Antibody substitutions against a GIY-YIG domain-containing protein

The target is a bacterial GIY-YIG domain-containing protein: MDKSAIKKAYKHTKQPMGVYRIRNSQNDKVFIGFATDLPARFNRHKAELKFGSHRNSELQGIWNSFGESAFEFEILDVLDHEKNTQASPVEELHVLAEMWFQKLKKTGDSIVYLKNG

The starting antibody Fv, numbered sequentially along each chain: VH: EVQLQESGPSLVKPSQTLSLTCSVTGDSSTNEIWSWIRKFPGNKLEYMGYIYLGRITYYHPSLKSRISITRDTSKNQYYLQLNSVTTEDTATYYCASDLLEVWGAGTTVTVSS VL: DIVLTQSPATLSVTPGDSVSLSCRASQSVRKELHWYQQKSHESPRLLIKYASRLESGIPSRFSGSGSGTDFTLSINSVETEDFGMYFCQQEYTKQQTFGGGTKLEIK

A model of the two together, with the target as the first chain:
């Protein structure tokens, strides 16, 4: 299958949306966010961090200090929008991310909420 | 401090719907997640699901097709509904707060003809 | 699913003995592992949260340790009120799970 056909197949495939965590294995600093396309959001984060252009300077600084291998990108929760009400996916994701933010704060880890969705 | 109490039928027939109420008293203003857990004969515990802020739910995958957790904001009550029960749903049912820090007293439900 | 395996299934002891209860996770749950006690005809009671944090009101003879996959609940000098069931529970994933329990009984 050529690259164009693979790209078209990907666009027609429903991608998971939900809440995620970026964690440094060597300290207790945690960043959480949400996305309507989780794989694409992870790729964007990694690309920006590798180029040194990430808009969150704290995350960029820790990335520069510890390197890519120290970081884990994890999906915390997947939103099943099709079974929910008429609320927009972004509104539902915002509420879900807030739940995870409050839950993770109770661990004692330092939690940064990446509110840019 | 918050207190929890489960209520509902102690006997339900197979294929019927099990409906339980969790009544919350005391200061619950800091509690955002309310959970249901059940304990089977033989001491096996199962986390059934939760409701967050009365609107976002999570359900155990094995129960997803037949469980519903809801809130009545005017009564400070949370509800468990389990459809199409079988004898394997016989258990003691508990509601609990956030990190499962506070549990209700539990209510034993037998599913039998 | 993250499976929590507790051992031993039953532990028979005399009051005054010190004991350790094991909980092993099928994959890492970091520190998001909690311990509960359930006595006969009572609801579960939280003892230890996040592997090692003693819950308010719980006697200091209880302690917890471990991270990742291997966790231990320790009771220093068991008292007669401590007999009952002990469960571990992980909160690392939204599909929370419990261990099968350890029964602490009088010898």
């Amino acid at each position: 299958m050529d690259k164009s056909a693979i790209k078209k197949a990907y666009k027609h495939t429903k991608q998971p949306m939900g809440v995620y965590r970026i964690r440094n294995s060597q300290n207790d600093k945690v960043f959480i966010g949400f996305a309507t396309d989780l794989p694409a959001r992870f790729n964007r984060h990694k690309a920006e961090l590798k180029f040194g252009s990430h808009r969150n300077s704290e995350l960029q600084g820790i990335w520069n200090s510890f390197g890519e291998s120290a970081f884990e990108f994890e999906i915390l929760d997947v939103l099943d929008h099709e079974k929910n009400t008429q609320a927009s996916p972004v509104e539902e994701l915002h509420v879900l991310a807030e739940m995870w933010f409050q839950k993770l704060k109770k661990t004692g880890d330092s939690i940064v909420y990446l509110k840019n969705g | 401090e918050v207190q929890l109490q489960e209520s509902g039928p102690s006997l339900v027939k197979p294929s019927q719907t099990l409906s339980l109420t969790c009544s919350v008293t005391g200061d619950s203003s800091t509690n955002e997640i309310w959970s249901w857990i059940r304990k089977f004969p033989g001491n096996k515990l199962e986390y059934m699901g939760y409701i967050y802020l009365g609107r976002i739910t999570y359900y155990h995958p094995s129960l997803k097709s037949r469980i519903s957790i809801t809130r009545d904001t005017s009564k400070n009550q949370y509800y468990l509904q389990l459809n199409s029960v079988t004898t394997e749903d016989t258990a003691t049912y508990y509601c609990a707060s956030d990190l499962l820090e506070v549990w209700g007293a539990g209510t034993t439900v037998t599913v039998s003809s | 699913d993250i499976v929590l395996t507790q051992s031993p299934a039953t532990l028979s002891v005399t009051p005054g003995d010190s004991v350790s209860l094991s909980c092993r996770a099928s994959q890492s749950v970091r520190k998001e592992l909690h311990w509960y006690q359930q006595k006969s005809h009572e609801s579960p009671r939280l003892l230890i949260k996040y592997a090692s944090r003693l819950e308010s009101g719980i006697p200091s003879r209880f302690s917890g340790s471990g991270s990742g996959t291997d966790f231990t609940l320790s009771i220093n000098s068991v008292e007669t009120e401590d007999f009952g069931m002990y469960f571990c529970q992980q909160e690392y994933t939204k599909q929370q799970t419990f261990g099968g329990g350890t029964k602490l009984e009088i010898k």

All structures and outcomes here come from comparing computer predictions, and none is measured.

Problem: How does heavy Leu99Pro with light Glu55Asp stack up against the starting design on predicted binding?

Solution: Ahead of it, so this becomes the working design. Proline rests against target Lys106 as leucine did, while heavy Ile33 and Asp98 gain contact with target Lys103. Light 55 has no lasting target contact either way. Proline may reshape its loop favorably, but neither substitution is tested alone.

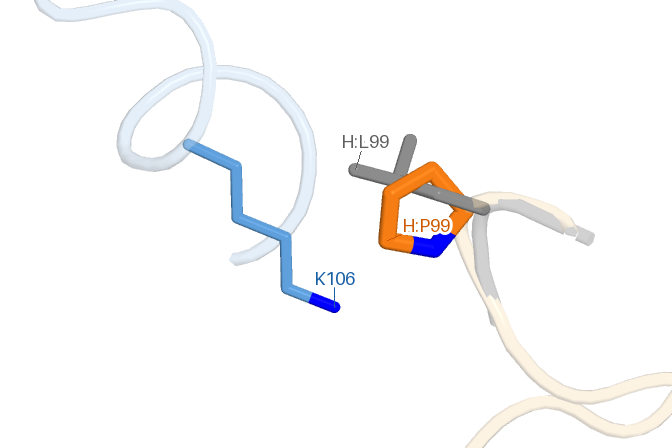
Heavy Leu99Pro beside target Lys106, with the old side chain gray, the new one orange and the target blue. These views use one predicted model apiece and draw its polar contacts as dashes; a bond that most other predictions lack is treated as absent in the text.

Problem: The claim is that light Lys94Arg improves predicted binding over the working design. Agree or disagree?

Solution: Agree, and it is carried forward. Arginine keeps the salt bridge to target Asp77 and the packing on Trp100. Its broader charged tip also hydrogen-bonds to the backbone of target Val78, which plausibly helps. Elsewhere, heavy Arg55 gains a salt bridge to target Glu92.

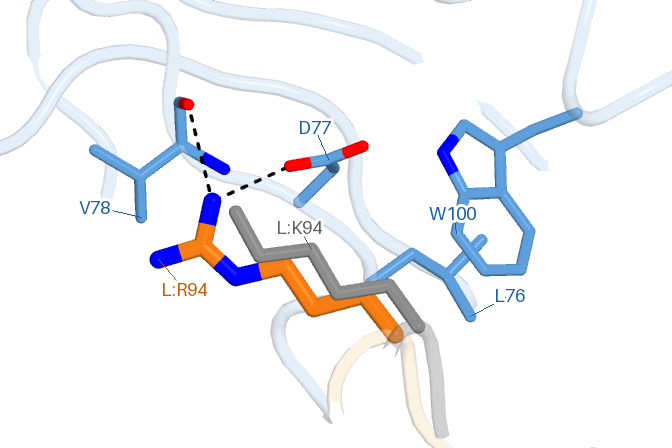
Light Lys94Arg with target Leu76, Asp77, Val78 and Trp100.

Problem: What is the call on heavy Tyr59Ser with light Arg94Ser: keep, cut or indifferent?

Solution: Indifferent; predicted binding is about level, so the working design stays. Heavy Tyr59 only grazed target Lys83. Light Ser94 gives up the salt bridge but hydrogen-bonds to target Asp77 and the Leu76 backbone, which may compensate.

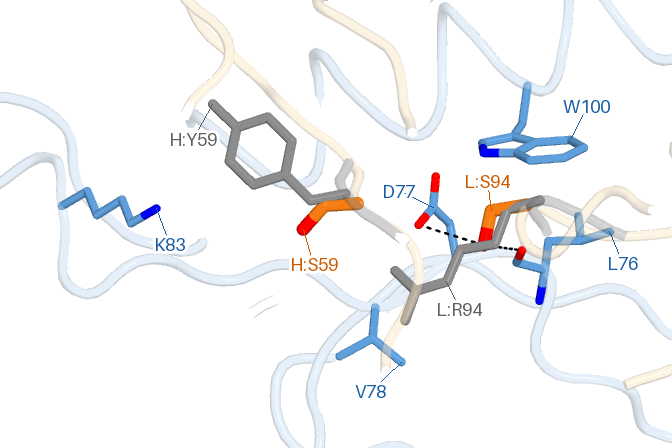
Light Arg94Ser and heavy Tyr59Ser with target Leu76, Asp77 and Lys83.

Problem: Does heavy Arg55Ile with heavy Tyr59Phe damage the interface?

Solution: Yes, predicted binding suffers. Uncharged isoleucine loses the salt bridge to target Glu92 and merely brushes Asn84. Phenylalanine skims target Lys83 as tyrosine did, so the lost charge pair is the likelier cause.

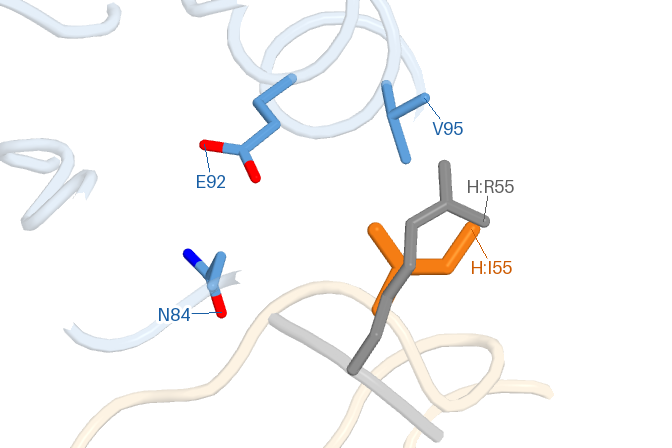
Heavy Arg55Ile with target Asn84, Glu92 and Val95.

Problem: What is the binding outcome of heavy Ile33Leu and Pro99Gln with light Glu32Gln and Tyr92Trp?

Solution: A large predicted reduction. Light Gln32 loses the salt bridge to target Arg21, light Trp92 lacks tyrosine's hydrogen bonds to target Arg23 and Glu74, and heavy Leu33 no longer reaches target Lys103. New contacts with target Leu104 and Lys106 apparently cannot make up the difference.

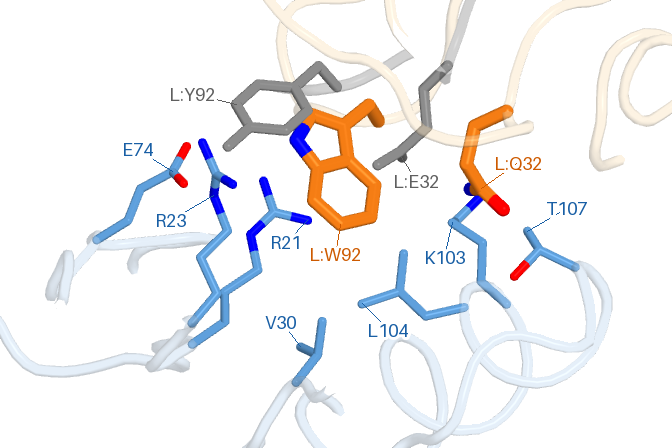
Light Tyr92Trp and Glu32Gln with target Arg21, Arg23, Glu74 and Leu104.

Problem: How does light Tyr50Lys with light Tyr92Asp compare with the working design?

Solution: Far behind in predicted binding. The variant cannot be placed reliably, so its contacts are unknown. Removing aromatic rings that lay against target Lys106 and Thr107, and against Arg21 and Glu74, may be responsible.

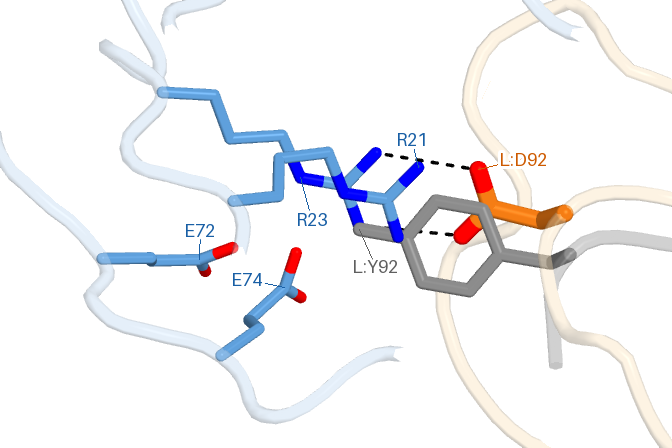
Light Tyr92Asp with target Arg21, Arg23, Glu72 and Glu74.

Problem: The claim is that light Arg30Tyr with light Arg53Lys makes a better predicted binder. Agree or disagree?

Solution: Disagree; modelled binding is far worse. Light Tyr30 trades a salt bridge with target Asp28 for a hydrogen bond to Asp109. Light Lys53 holds the target backbone at Thr107 but releases Lys106, and light Tyr92 loses its grip on target Arg21. These losses probably add up.

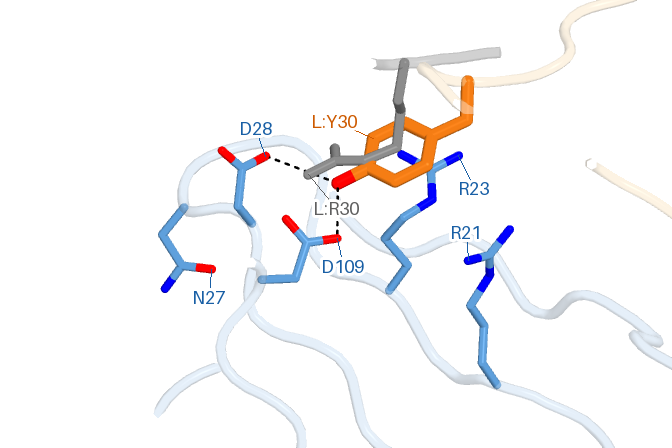
Light Arg30Tyr with target Arg23, Asp28 and Asp109.

Problem: Keep, cut or indifferent: heavy Tyr52Val with heavy Pro99Ile?

Solution: Cut; predicted binding falls sharply, and no dependable complex emerges. Heavy Tyr52 covered target Val95 and Met99, a nonpolar patch that valine may be too small to span. Heavy Pro99 hardly met target Lys106, but replacing it could alter its loop.

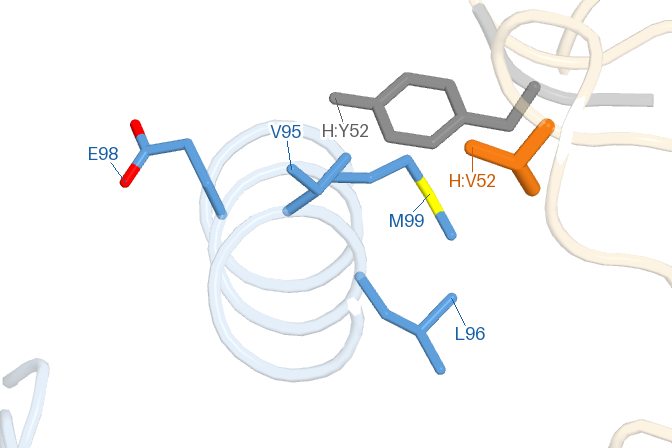
Heavy Tyr52Val with target Val95, Leu96, Glu98 and Met99.

Problem: Do heavy Tyr50Glu, Leu53Gly and Ile56Leu with light Arg94Pro harm the interface?

Solution: Yes, binding is expected to suffer greatly. Heavy Glu50 loses the hydrogen bond to target Asp77 and most contact with Met99, while light Pro94 cannot bond to target Asp77 or Val78 as arginine did. The other changes look milder: heavy Leu56 still covers target Val95 and Leu96, and heavy Leu53 had little contact to lose.

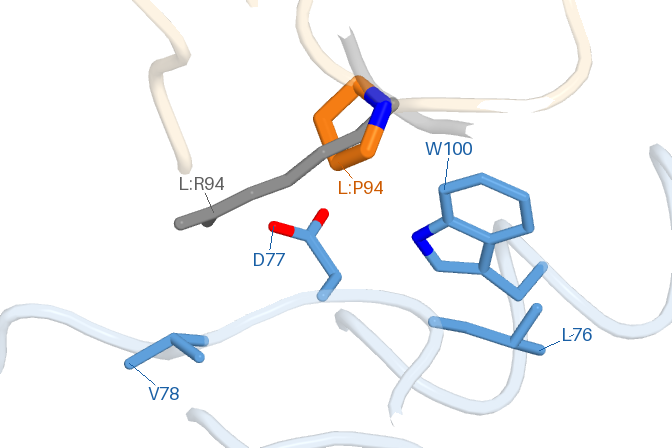
Light Arg94Pro with target Asp77, Val78 and Trp100.

Problem: What happens to binding with heavy Tyr52Asn, Arg55Leu and Ile56Val plus light Arg94Ile?

Solution: A steep predicted drop. The new arrangement is uncertain, but the substitutions remove the positive partners of target Glu92 and Asp77 and shrink the side chains covering target Val95, Leu96 and Met99. Any of these could contribute.

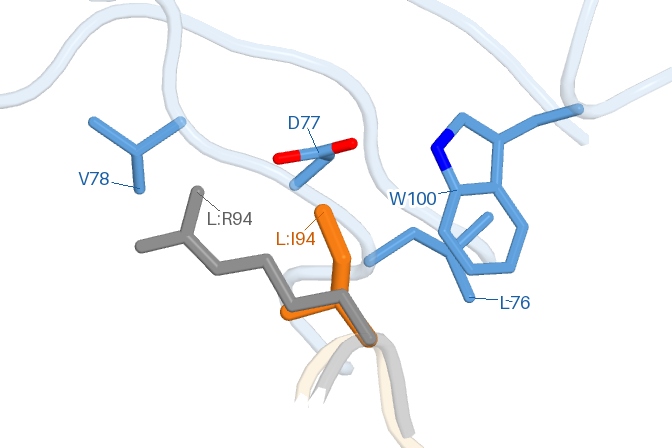
Light Arg94Ile, overlaid on the earlier design's pose, with target Asp77, Val78 and Trp100.

Problem: Where does heavy Ile56Lys with light Arg30Gln, Glu91His and Arg94Trp stand against the working design?

Solution: Far behind in computed binding, with no trustworthy placement. The replaced light residues formed salt bridges to target Asp28, Lys103 and Asp77, respectively. Losing those while bringing a charge toward nonpolar target Val95 and Leu96 is plausibly costly.

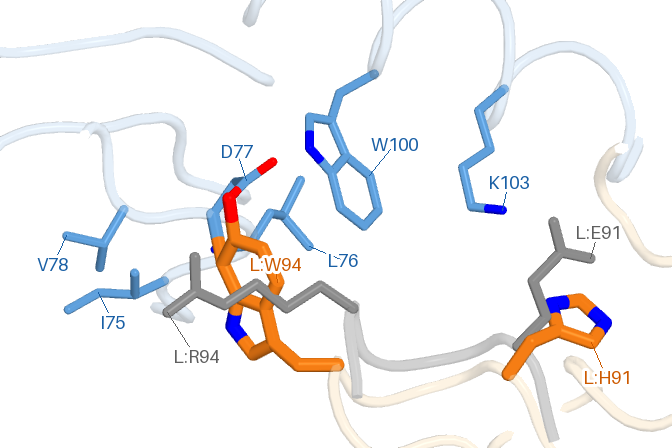
Light Arg94Trp and Glu91His with target Asp77, Trp100 and Lys103.

Problem: The claim is that heavy Ile33Pro and Tyr52Asp with light Tyr50Phe and Tyr92Asp improve predicted binding. Agree or disagree?

Solution: Disagree; it is predicted to be much worse, and the new contacts are unresolved. Heavy Ile33 and Tyr52 rested on target Met99, which suits aspartate poorly. Light Asp92 might also repel target Glu74, and light Phe50 keeps the ring that met target Lys106 and Thr107, but the effects cannot be separated.

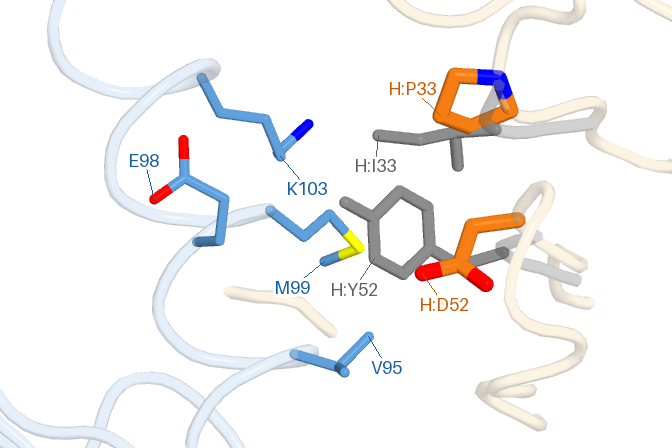
Heavy Tyr52Asp and Ile33Pro, overlaid on the earlier design's pose, with target Val95, Met99 and Lys103.

Problem: What is the call on light Tyr92Arg alone: keep, cut or indifferent?

Solution: Cut; predicted binding worsens. Arginine forms a salt bridge with target Glu74 but loses the hydrogen bond to Arg23 and sits near the positive Arg21. Light Glu32 also ends up near target Asp109. These like-charge pairings may outweigh the new bridge.

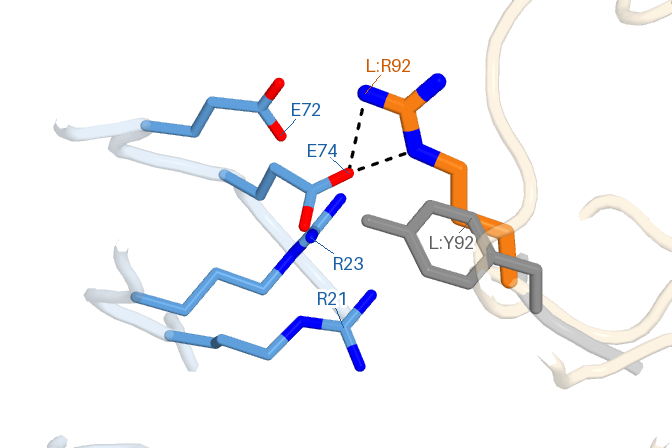
Light Tyr92Arg with target Arg21, Arg23 and Glu74.

Problem: Do light Arg30His, Glu32Tyr, Glu91Asp and Tyr92Arg together damage the interface?

Solution: No, predicted binding benefits, and all four enter the working design. Light His30 hydrogen-bonds to target Arg23 and Glu72, giving up the Asp28 salt bridge but removing a like charge beside Arg23. Light Tyr32 replaces a salt bridge to target Arg21 with packing and a hydrogen bond, and light Asp91 retains the bridge to target Lys103. Light Arg92 makes the same contacts as in the previous round, where it hurt, so its new neighbors probably make the difference.

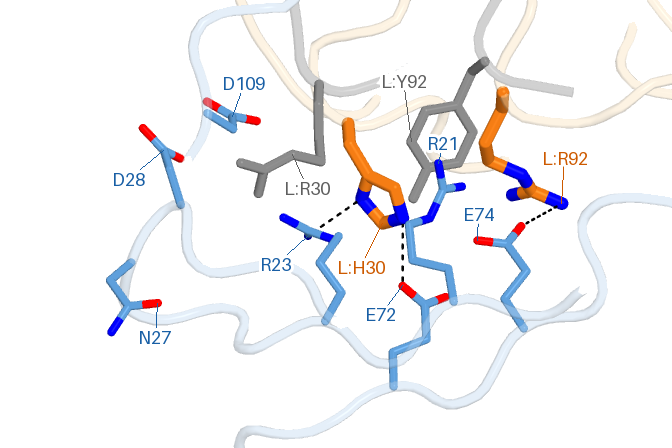
Light Tyr92Arg and Arg30His with target Arg21, Arg23, Glu72 and Glu74.

Problem: What is the binding outcome of heavy Tyr52Lys with light Tyr32Gln, Arg53Asn and Asp91Ser?

Solution: A large predicted reduction, with no credible bound structure. Likely costs include the rings against target Met99 and Arg21, arginine's reach to the target backbone at Lys106 and Thr107, and the salt bridge to target Lys103.

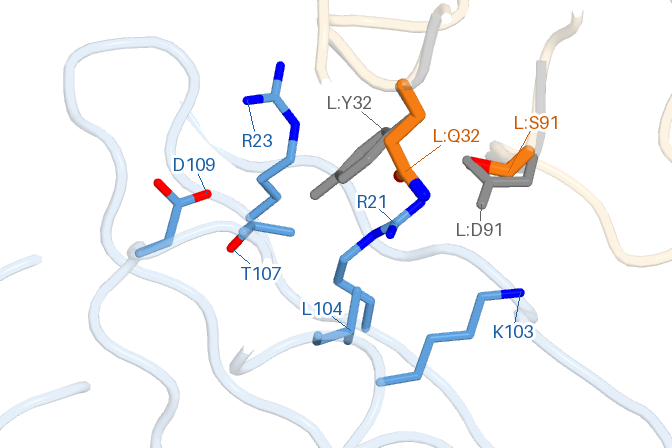
Light Tyr32Gln and Asp91Ser, overlaid on the earlier design's pose, with target Arg21, Lys103 and Thr107.

The best design comes from round fourteen and is predicted to bind far better than the start: VH: EVQLQESGPSLVKPSQTLSLTCSVTGDSSTNEIWSWIRKFPGNKLEYMGYIYLGRITYYHPSLKSRISITRDTSKNQYYLQLNSVTTEDTATYYCASDPLEVWGAGTTVTVSS VL: DIVLTQSPATLSVTPGDSVSLSCRASQSVHKYLHWYQQKSHESPRLLIKYASRLDSGIPSRFSGSGSGTDFTLSINSVETEDFGMYFCQQDRTRQQTFGGGTKLEIK

It carries heavy Leu99Pro and light Arg30His, Glu32Tyr, Glu55Asp, Glu91Asp, Tyr92Arg and Lys94Arg.

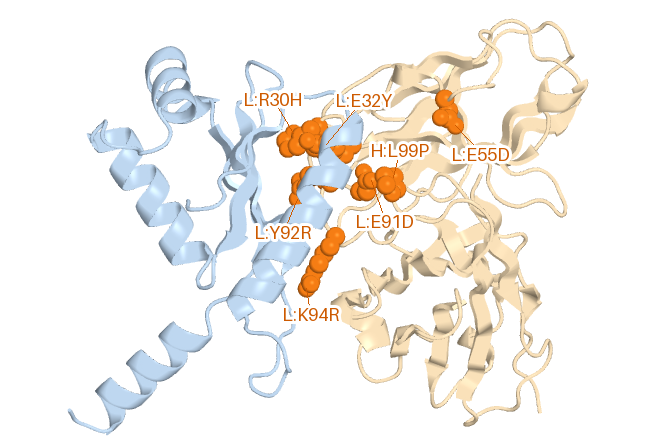
The final complex, with the target pale blue, the binder pale orange and side chains that differ from the start as orange spheres.

The predictions favor aromatic and nonpolar cover for target Val95, Leu96 and Met99, supplied by heavy Ile33, Tyr50, Tyr52 and Ile56. Around that patch they favor complementary charges: heavy Arg55 for target Glu92, acids at heavy 98 and light 91 for target Lys103, and light Arg94 for target Asp77, though a hydrogen-bonding serine appears tolerable there. Heavy Pro99 and light Tyr50 lie against target Lys106, while light Arg53 bonds to the nearby target backbone.

The mixed charges of target Arg21, Arg23, Glu72 and Glu74 seem to need partners chosen together, here light His30, Tyr32 and Arg92. The predictions argue against introducing light Arg92 alone, removing salt bridges without compensation, or putting nonpolar residues at light 94. They also disfavor every variant lacking heavy Tyr52. Apart from the case of light Arg92, these warnings rest on combined substitutions.